User: On this target, an ImmA/IrrE family metallo-endopeptidase from Enterobacterales, one tyrosine stands out because several side chains of an 84-residue minibinder crowd against it. Here are the two chains. What holds them together?
Target: MYQMRGIRVSPMPEEEIAVRAINFCHAFGINDFGKNKRKRKRYDKIFEDLYLYGITIHVMDDNEWEAHTANLTIGHCDPSNLTISVPNKIYTMACLGEEHVLEVMFHELGHLLLAHKPLLHFANKAPTRIEDAEWQADSFAEIVLETMGLKTNQMSFDFYM
Starting binder: MKIIPNKPLSDEAEDLLNYYLDYLKSKGFDLDEIEINLAVVDDEGNIFFLAIVEYKGRDYVDFLKRIKDDDDIKYIFYPSDFNR

Reply: The tyrosine is the target's Y53. In the starting model, the binder's F48, L50, F63 and K65 pack on it. F63 also reaches the target's F24, A27, F28 and L113, so the centre is greasy. Charges sit around it: the binder's R58 pairs with the target's E16, while E54 and D59 both pair with the target's K117. Everything here, structures and effects alike, comes from computed interface scores; no experiment has tested it.

User: Start with binder loop residue A39, which lightly touches the target's Y53, G54 and L82. What does A39P do?

Reply: Predicted affinity hardly moves, so the best design so far keeps A39. The proline makes the same light contacts as the alanine. Both side chains are small and nonpolar, which probably explains the tie.

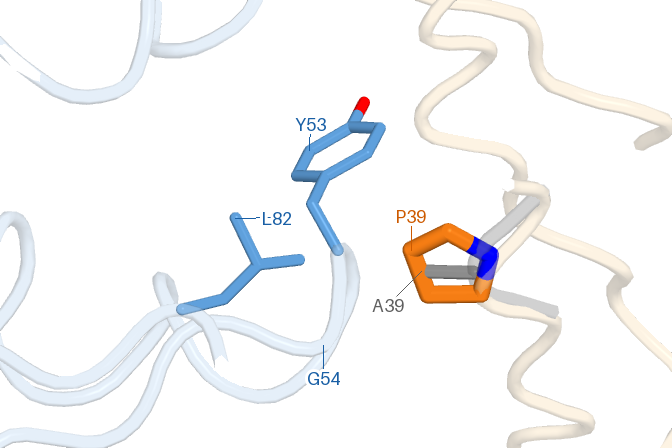
A39P in close-up, with the old side chain in gray, the new one in orange and the target's Y53, G54 and L82 in blue. Throughout, dashed lines are the polar contacts of just the one model drawn; only those that persist from model to model count as bonds in the text.

User: Next is D43 on binder strand 3, which packs on the target's L52. What about D43H?

Reply: This variant is expected to bind about as well as the best design so far, which stays unchanged. H43 still packs on L52 and adds a hydrogen bond to the target's Y51. That extra bond brings no predicted gain, and the contacts don't say why.

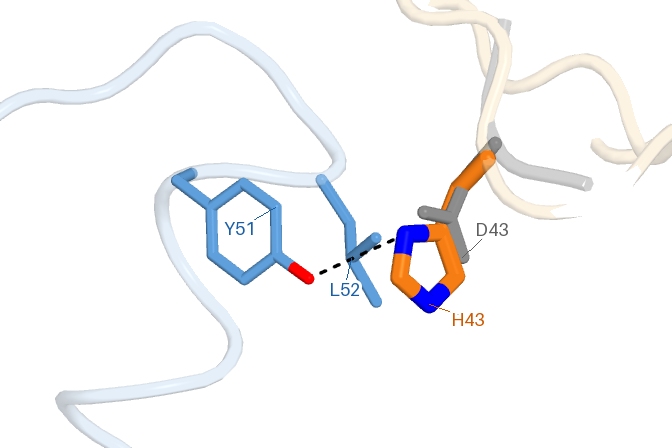
D43H beside the target's Y51 and L52.

User: D59, on binder strand 5, has a salt bridge with the target's K117, packs on A115, and hydrogen-bonds to R20 through its backbone. What if D59T removes the charge?

Reply: The modelled interaction is neither clearly stronger nor weaker, and D59 stays. T59 loses the salt bridge but keeps the packing and the backbone bond. Perhaps the loss is tolerable because the binder's E54 still offers K117 a negative partner.

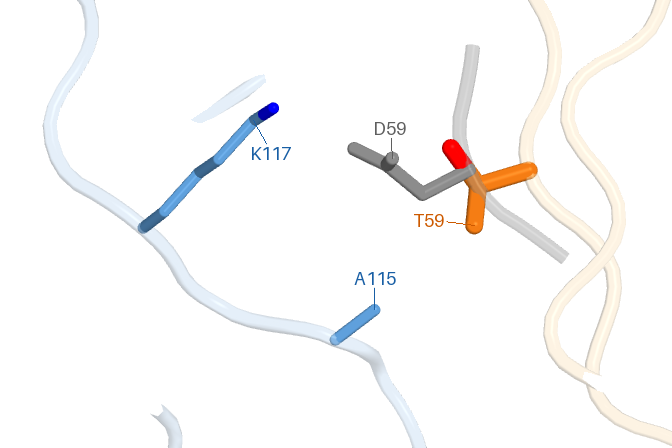
D59T beside the target's A115 and K117.

User: Now three mutations together: V61W and F63I on strand 5, and S80Q in a loop. V61 packs on the target's L113, F63 fills the greasy centre, and S80 lightly touches R20 and N23.

Reply: This variant is expected to reduce affinity greatly, and none of the three is kept. The model no longer places the binder with confidence, so its new contacts can't be read. One plausible factor is that isoleucine lacks the aromatic ring F63 offers the target's F24, F28 and Y53, but the three effects can't be separated.

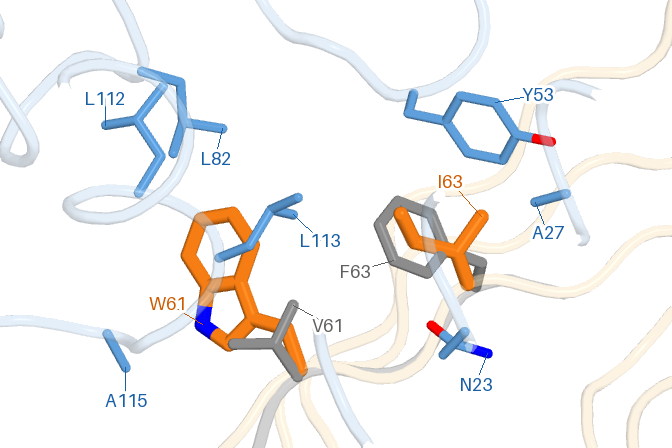
V61W and F63I, with the target's N23, A27, Y53, L82, L112, L113 and A115.

User: Another trio: F48D and I52V on strand 4, with V61G on strand 5. F48 packs on the target's L52 and Y53, I52 only grazes L82 and A115, and V61 packs on L113.

Reply: A large predicted loss of affinity again, so the best design so far is still the starting one. No reliable placement survives. F48D puts a charge where an aromatic ring met greasy residues, and V61G removes a whole side chain; either could hurt, and the variant doesn't show which does.

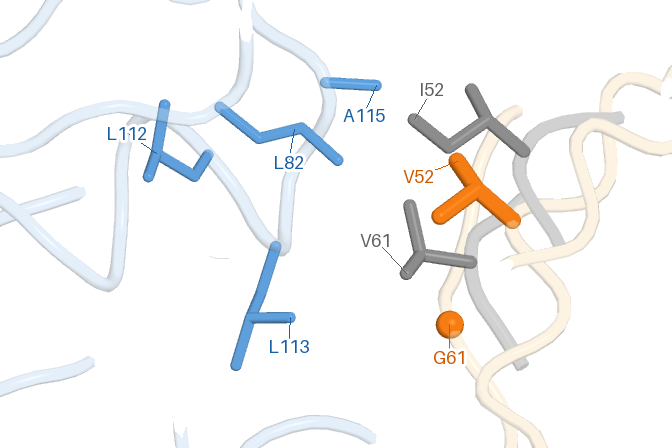
I52V and V61G, with the target's L82, L112, L113 and A115.

User: What about the other partner of K117? E54Q, on strand 4, keeps the size but drops the charge.

Reply: Predicted affinity stays level, and E54 remains. Q54 only lightly touches the target's K117, where E54 made a salt bridge. D59 still pairs with that lysine, which may cushion the loss.

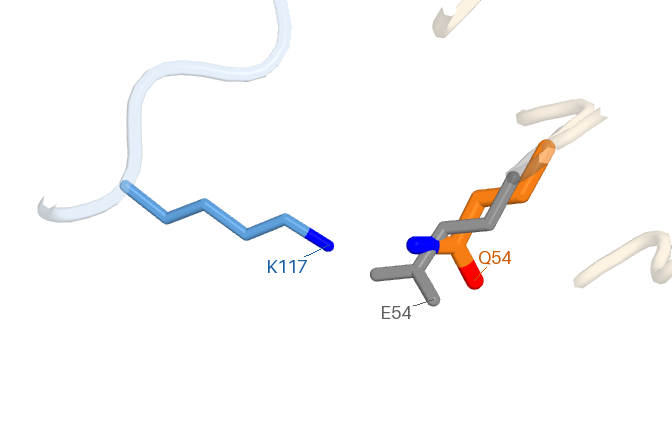
E54Q beside the target's K117.

User: L50, on strand 4, packs on the target's Y53, I55 and L82. L50M swaps one greasy side chain for another. Does that matter?

Reply: The modelled interaction gets much weaker, so L50 stays. Yet M50 packs on the same three target residues. Elsewhere, the binder's K65 no longer packs on Y53, nor Y78 on the target's N23. The listed contacts don't account for so large a drop.

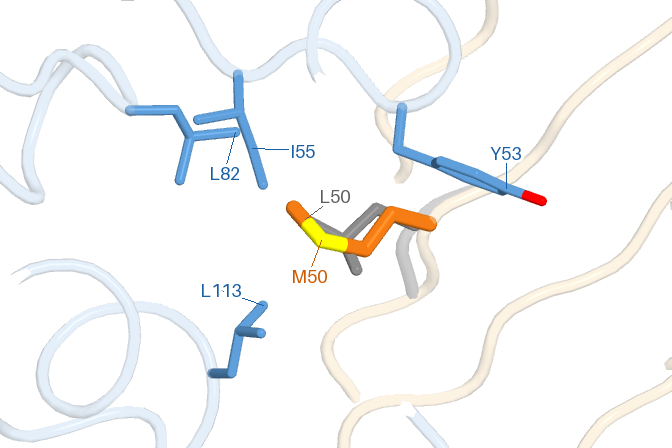
L50M, with the target's Y53, I55, L82 and L113.

User: Y19 is on binder helix 1 and has no steady contact with the target. What does Y19R do?

Reply: It is expected to enhance affinity, and the best design so far now carries Y19R. R19 has no steady target contact either. The binder's D43 gains a hydrogen bond to the target's Y51, while K65 loses its packing on Y53 and Y78 its packing on N23. Those two losses also accompanied L50M, so they can't by themselves explain that drop. The contacts leave this gain unexplained too.

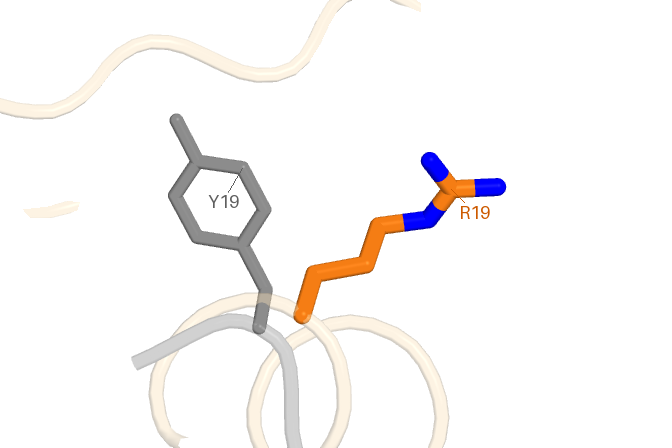
Y19R on the binder, with no target residue close enough to be drawn.

User: On that design, try A39L in the loop, V41W on strand 3 and Y60D on strand 5. V41 packs on the target's L52, A39 lightly touches Y53, G54 and L82, and Y60 lightly touches R20.

Reply: Predicted affinity falls sharply, and all three are dropped. The model has no trustworthy pose for this variant. Two of the mutations add bulk, so crowding is a reasonable suspicion, but no single one can be blamed.

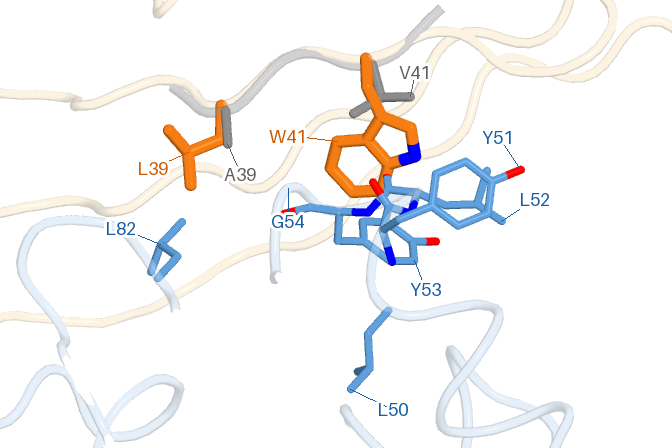
A39L and V41W laid onto the earlier design's pose, with the target's L50, Y51, L52, Y53, G54 and L82.

User: D43H again, now with two loop mutations, F82V and N83D. F82 packs on the target's E15, E16 and V19; N83 has no steady contact.

Reply: The three together make no real difference to the prediction, and none is adopted. H43 keeps the hydrogen bond to the target's Y51 that D43 already makes here, and packs on Y51 as well as L52. V82 keeps only V19, as might be expected of a smaller side chain. D83 touches nothing steadily.

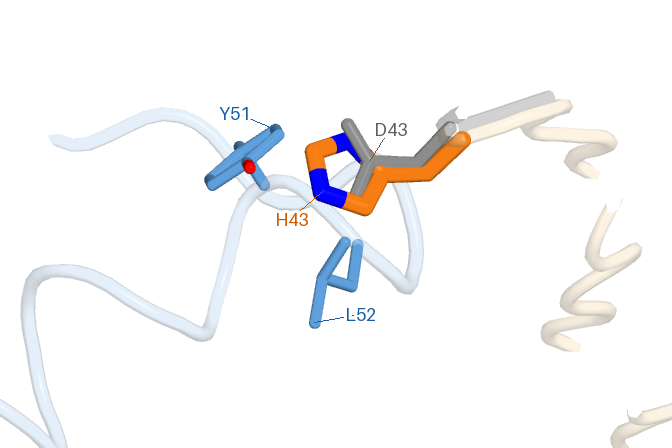
D43H beside the target's Y51 and L52.

User: Does D59T behave differently now that Y19R is in place?

Reply: No, its predicted affinity again matches the best design so far, which keeps D59. T59 gives up the salt bridge with the target's K117 but still packs on A115 and keeps its backbone bond to R20. The binder's D43 also loses its hydrogen bond to Y51. E54 may again be making up for the lost charge.

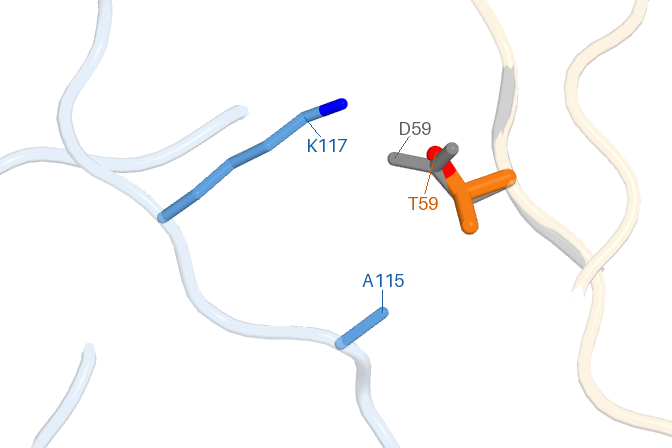
D59T beside the target's A115 and K117.

User: K56 is in a binder loop without steady target contact. What happens if K56E reverses its charge?

Reply: Almost nothing, by the prediction, and K56 stays. E56 makes no steady contact either, so the charge probably sits too far from the target to count for much.

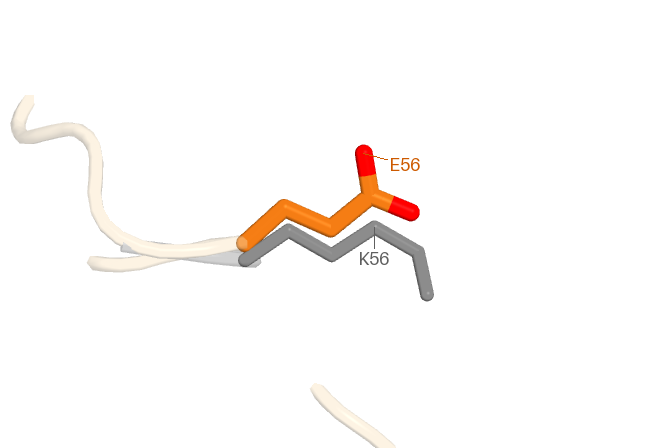
K56E on the binder, with no target residue close enough to be drawn.

User: Combine A39P and F82V in the loops with F49M on strand 4, where F49 only lightly touches the target's Y53.

Reply: This variant is expected to enhance affinity, and all three mutations join Y19R in the best design so far. P39 and M49 keep the light contacts of the residues they replace, and V82 packs on the target's E16 and V19. Nearby, V41 now also packs on Y51, I52 on L82 and F63 on N23, while L50 gives up L82. A39P alone was neutral in the starting design, but the gain can't be assigned to any one mutation.

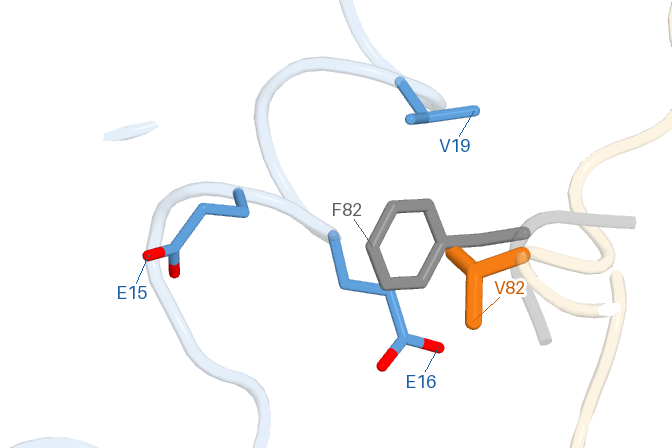
F82V beside the target's E15, E16 and V19.

User: What about L50F on strand 4, G57A in a loop and R58N on strand 5? L50 now packs on the target's Y53, I55 and L113, G57 lightly touches S10, and R58 has its salt bridge with E16 but lies near the like-charged R20.

Reply: The modelled interaction becomes far weaker, and the three are rejected. The binder loses its confident placement. Asparagine can't replace R58's charge opposite E16, and phenylalanine is bulkier than leucine, so either might contribute; the variant can't tell them apart.

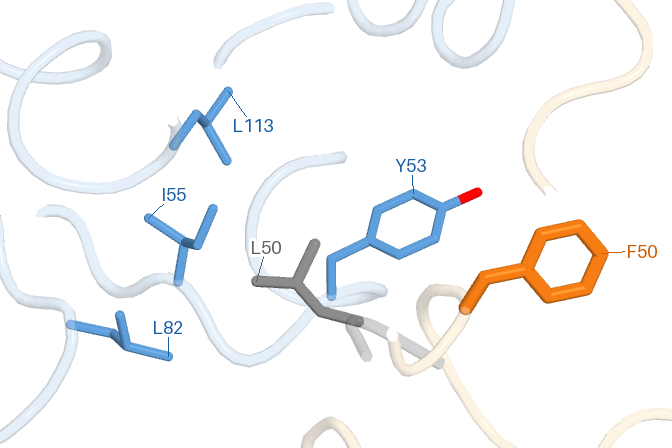
L50F laid onto the earlier design's pose, with the target's Y53, I55, L82 and L113.

User: And L50M with F63T on strand 5 and Y78S on strand 6? Y78 packs on the target's N23, H26 and A27, with a backbone hydrogen bond to N23.

Reply: A severe loss of predicted affinity, so all three original residues stay. Again there is no dependable pose. L50M was already costly alone in the starting design. F63T and Y78S also strip two aromatic rings from the interface, which probably adds to the damage, though their shares are unknown.

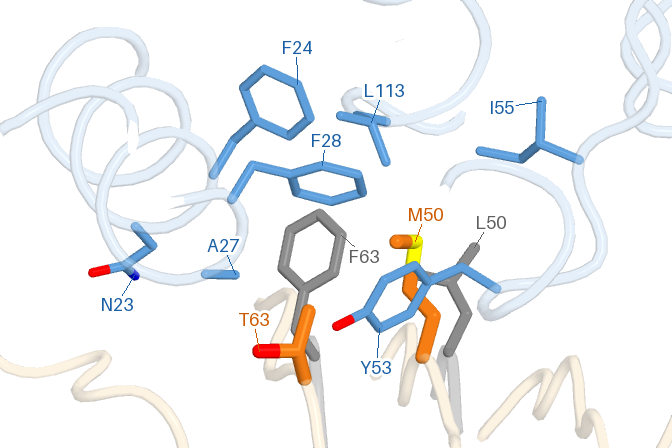
L50M and F63T, with the target's N23, F24, A27, F28, Y53, I55 and L113.

User: Which design comes out on top, and how does it differ from the start?

Reply: The overall best carries Y19R, A39P, F49M and F82V, and its predicted affinity is far better than the starting design's.
Final binder: MKIIPNKPLSDEAEDLLNRYLDYLKSKGFDLDEIEINLPVVDDEGNIFMLAIVEYKGRDYVDFLKRIKDDDDIKYIFYPSDVNR

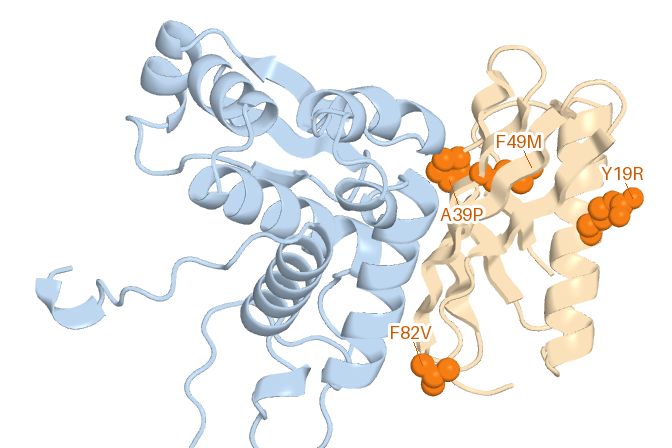
The whole final complex, target in pale blue and binder in pale orange, with the side chains that differ from the start as orange spheres.

User: So what does this target want from a binder?

Reply: The predictions favor a greasy core against the target's Y53, F24, A27, F28 and L113. Leucine is the best choice tried at binder position 50: methionine alone was costly, and phenylalanine failed in company. F63, F48, V61 and Y78 are best left as they are, with aromatic rings at 63, 48 and 78 and a mid-sized greasy side chain at 61. Their replacements were tried only in groups, so that advice is less certain.

Around the core, keep a positive charge at 58 for the target's E16, though R58N too was tested only in company. K117 favors a negative partner, but losing either E54 or D59 alone looks tolerable; losing both was never tried. Position 43 accepts aspartate or histidine beside Y51 and L52, and valine serves at 82 near V19.

Avoid polar or charged swaps in the greasy centre, and be wary of added bulk at 39 and 41. Positions away from the contacts still deserve a trial, since Y19R is predicted to help without touching the target.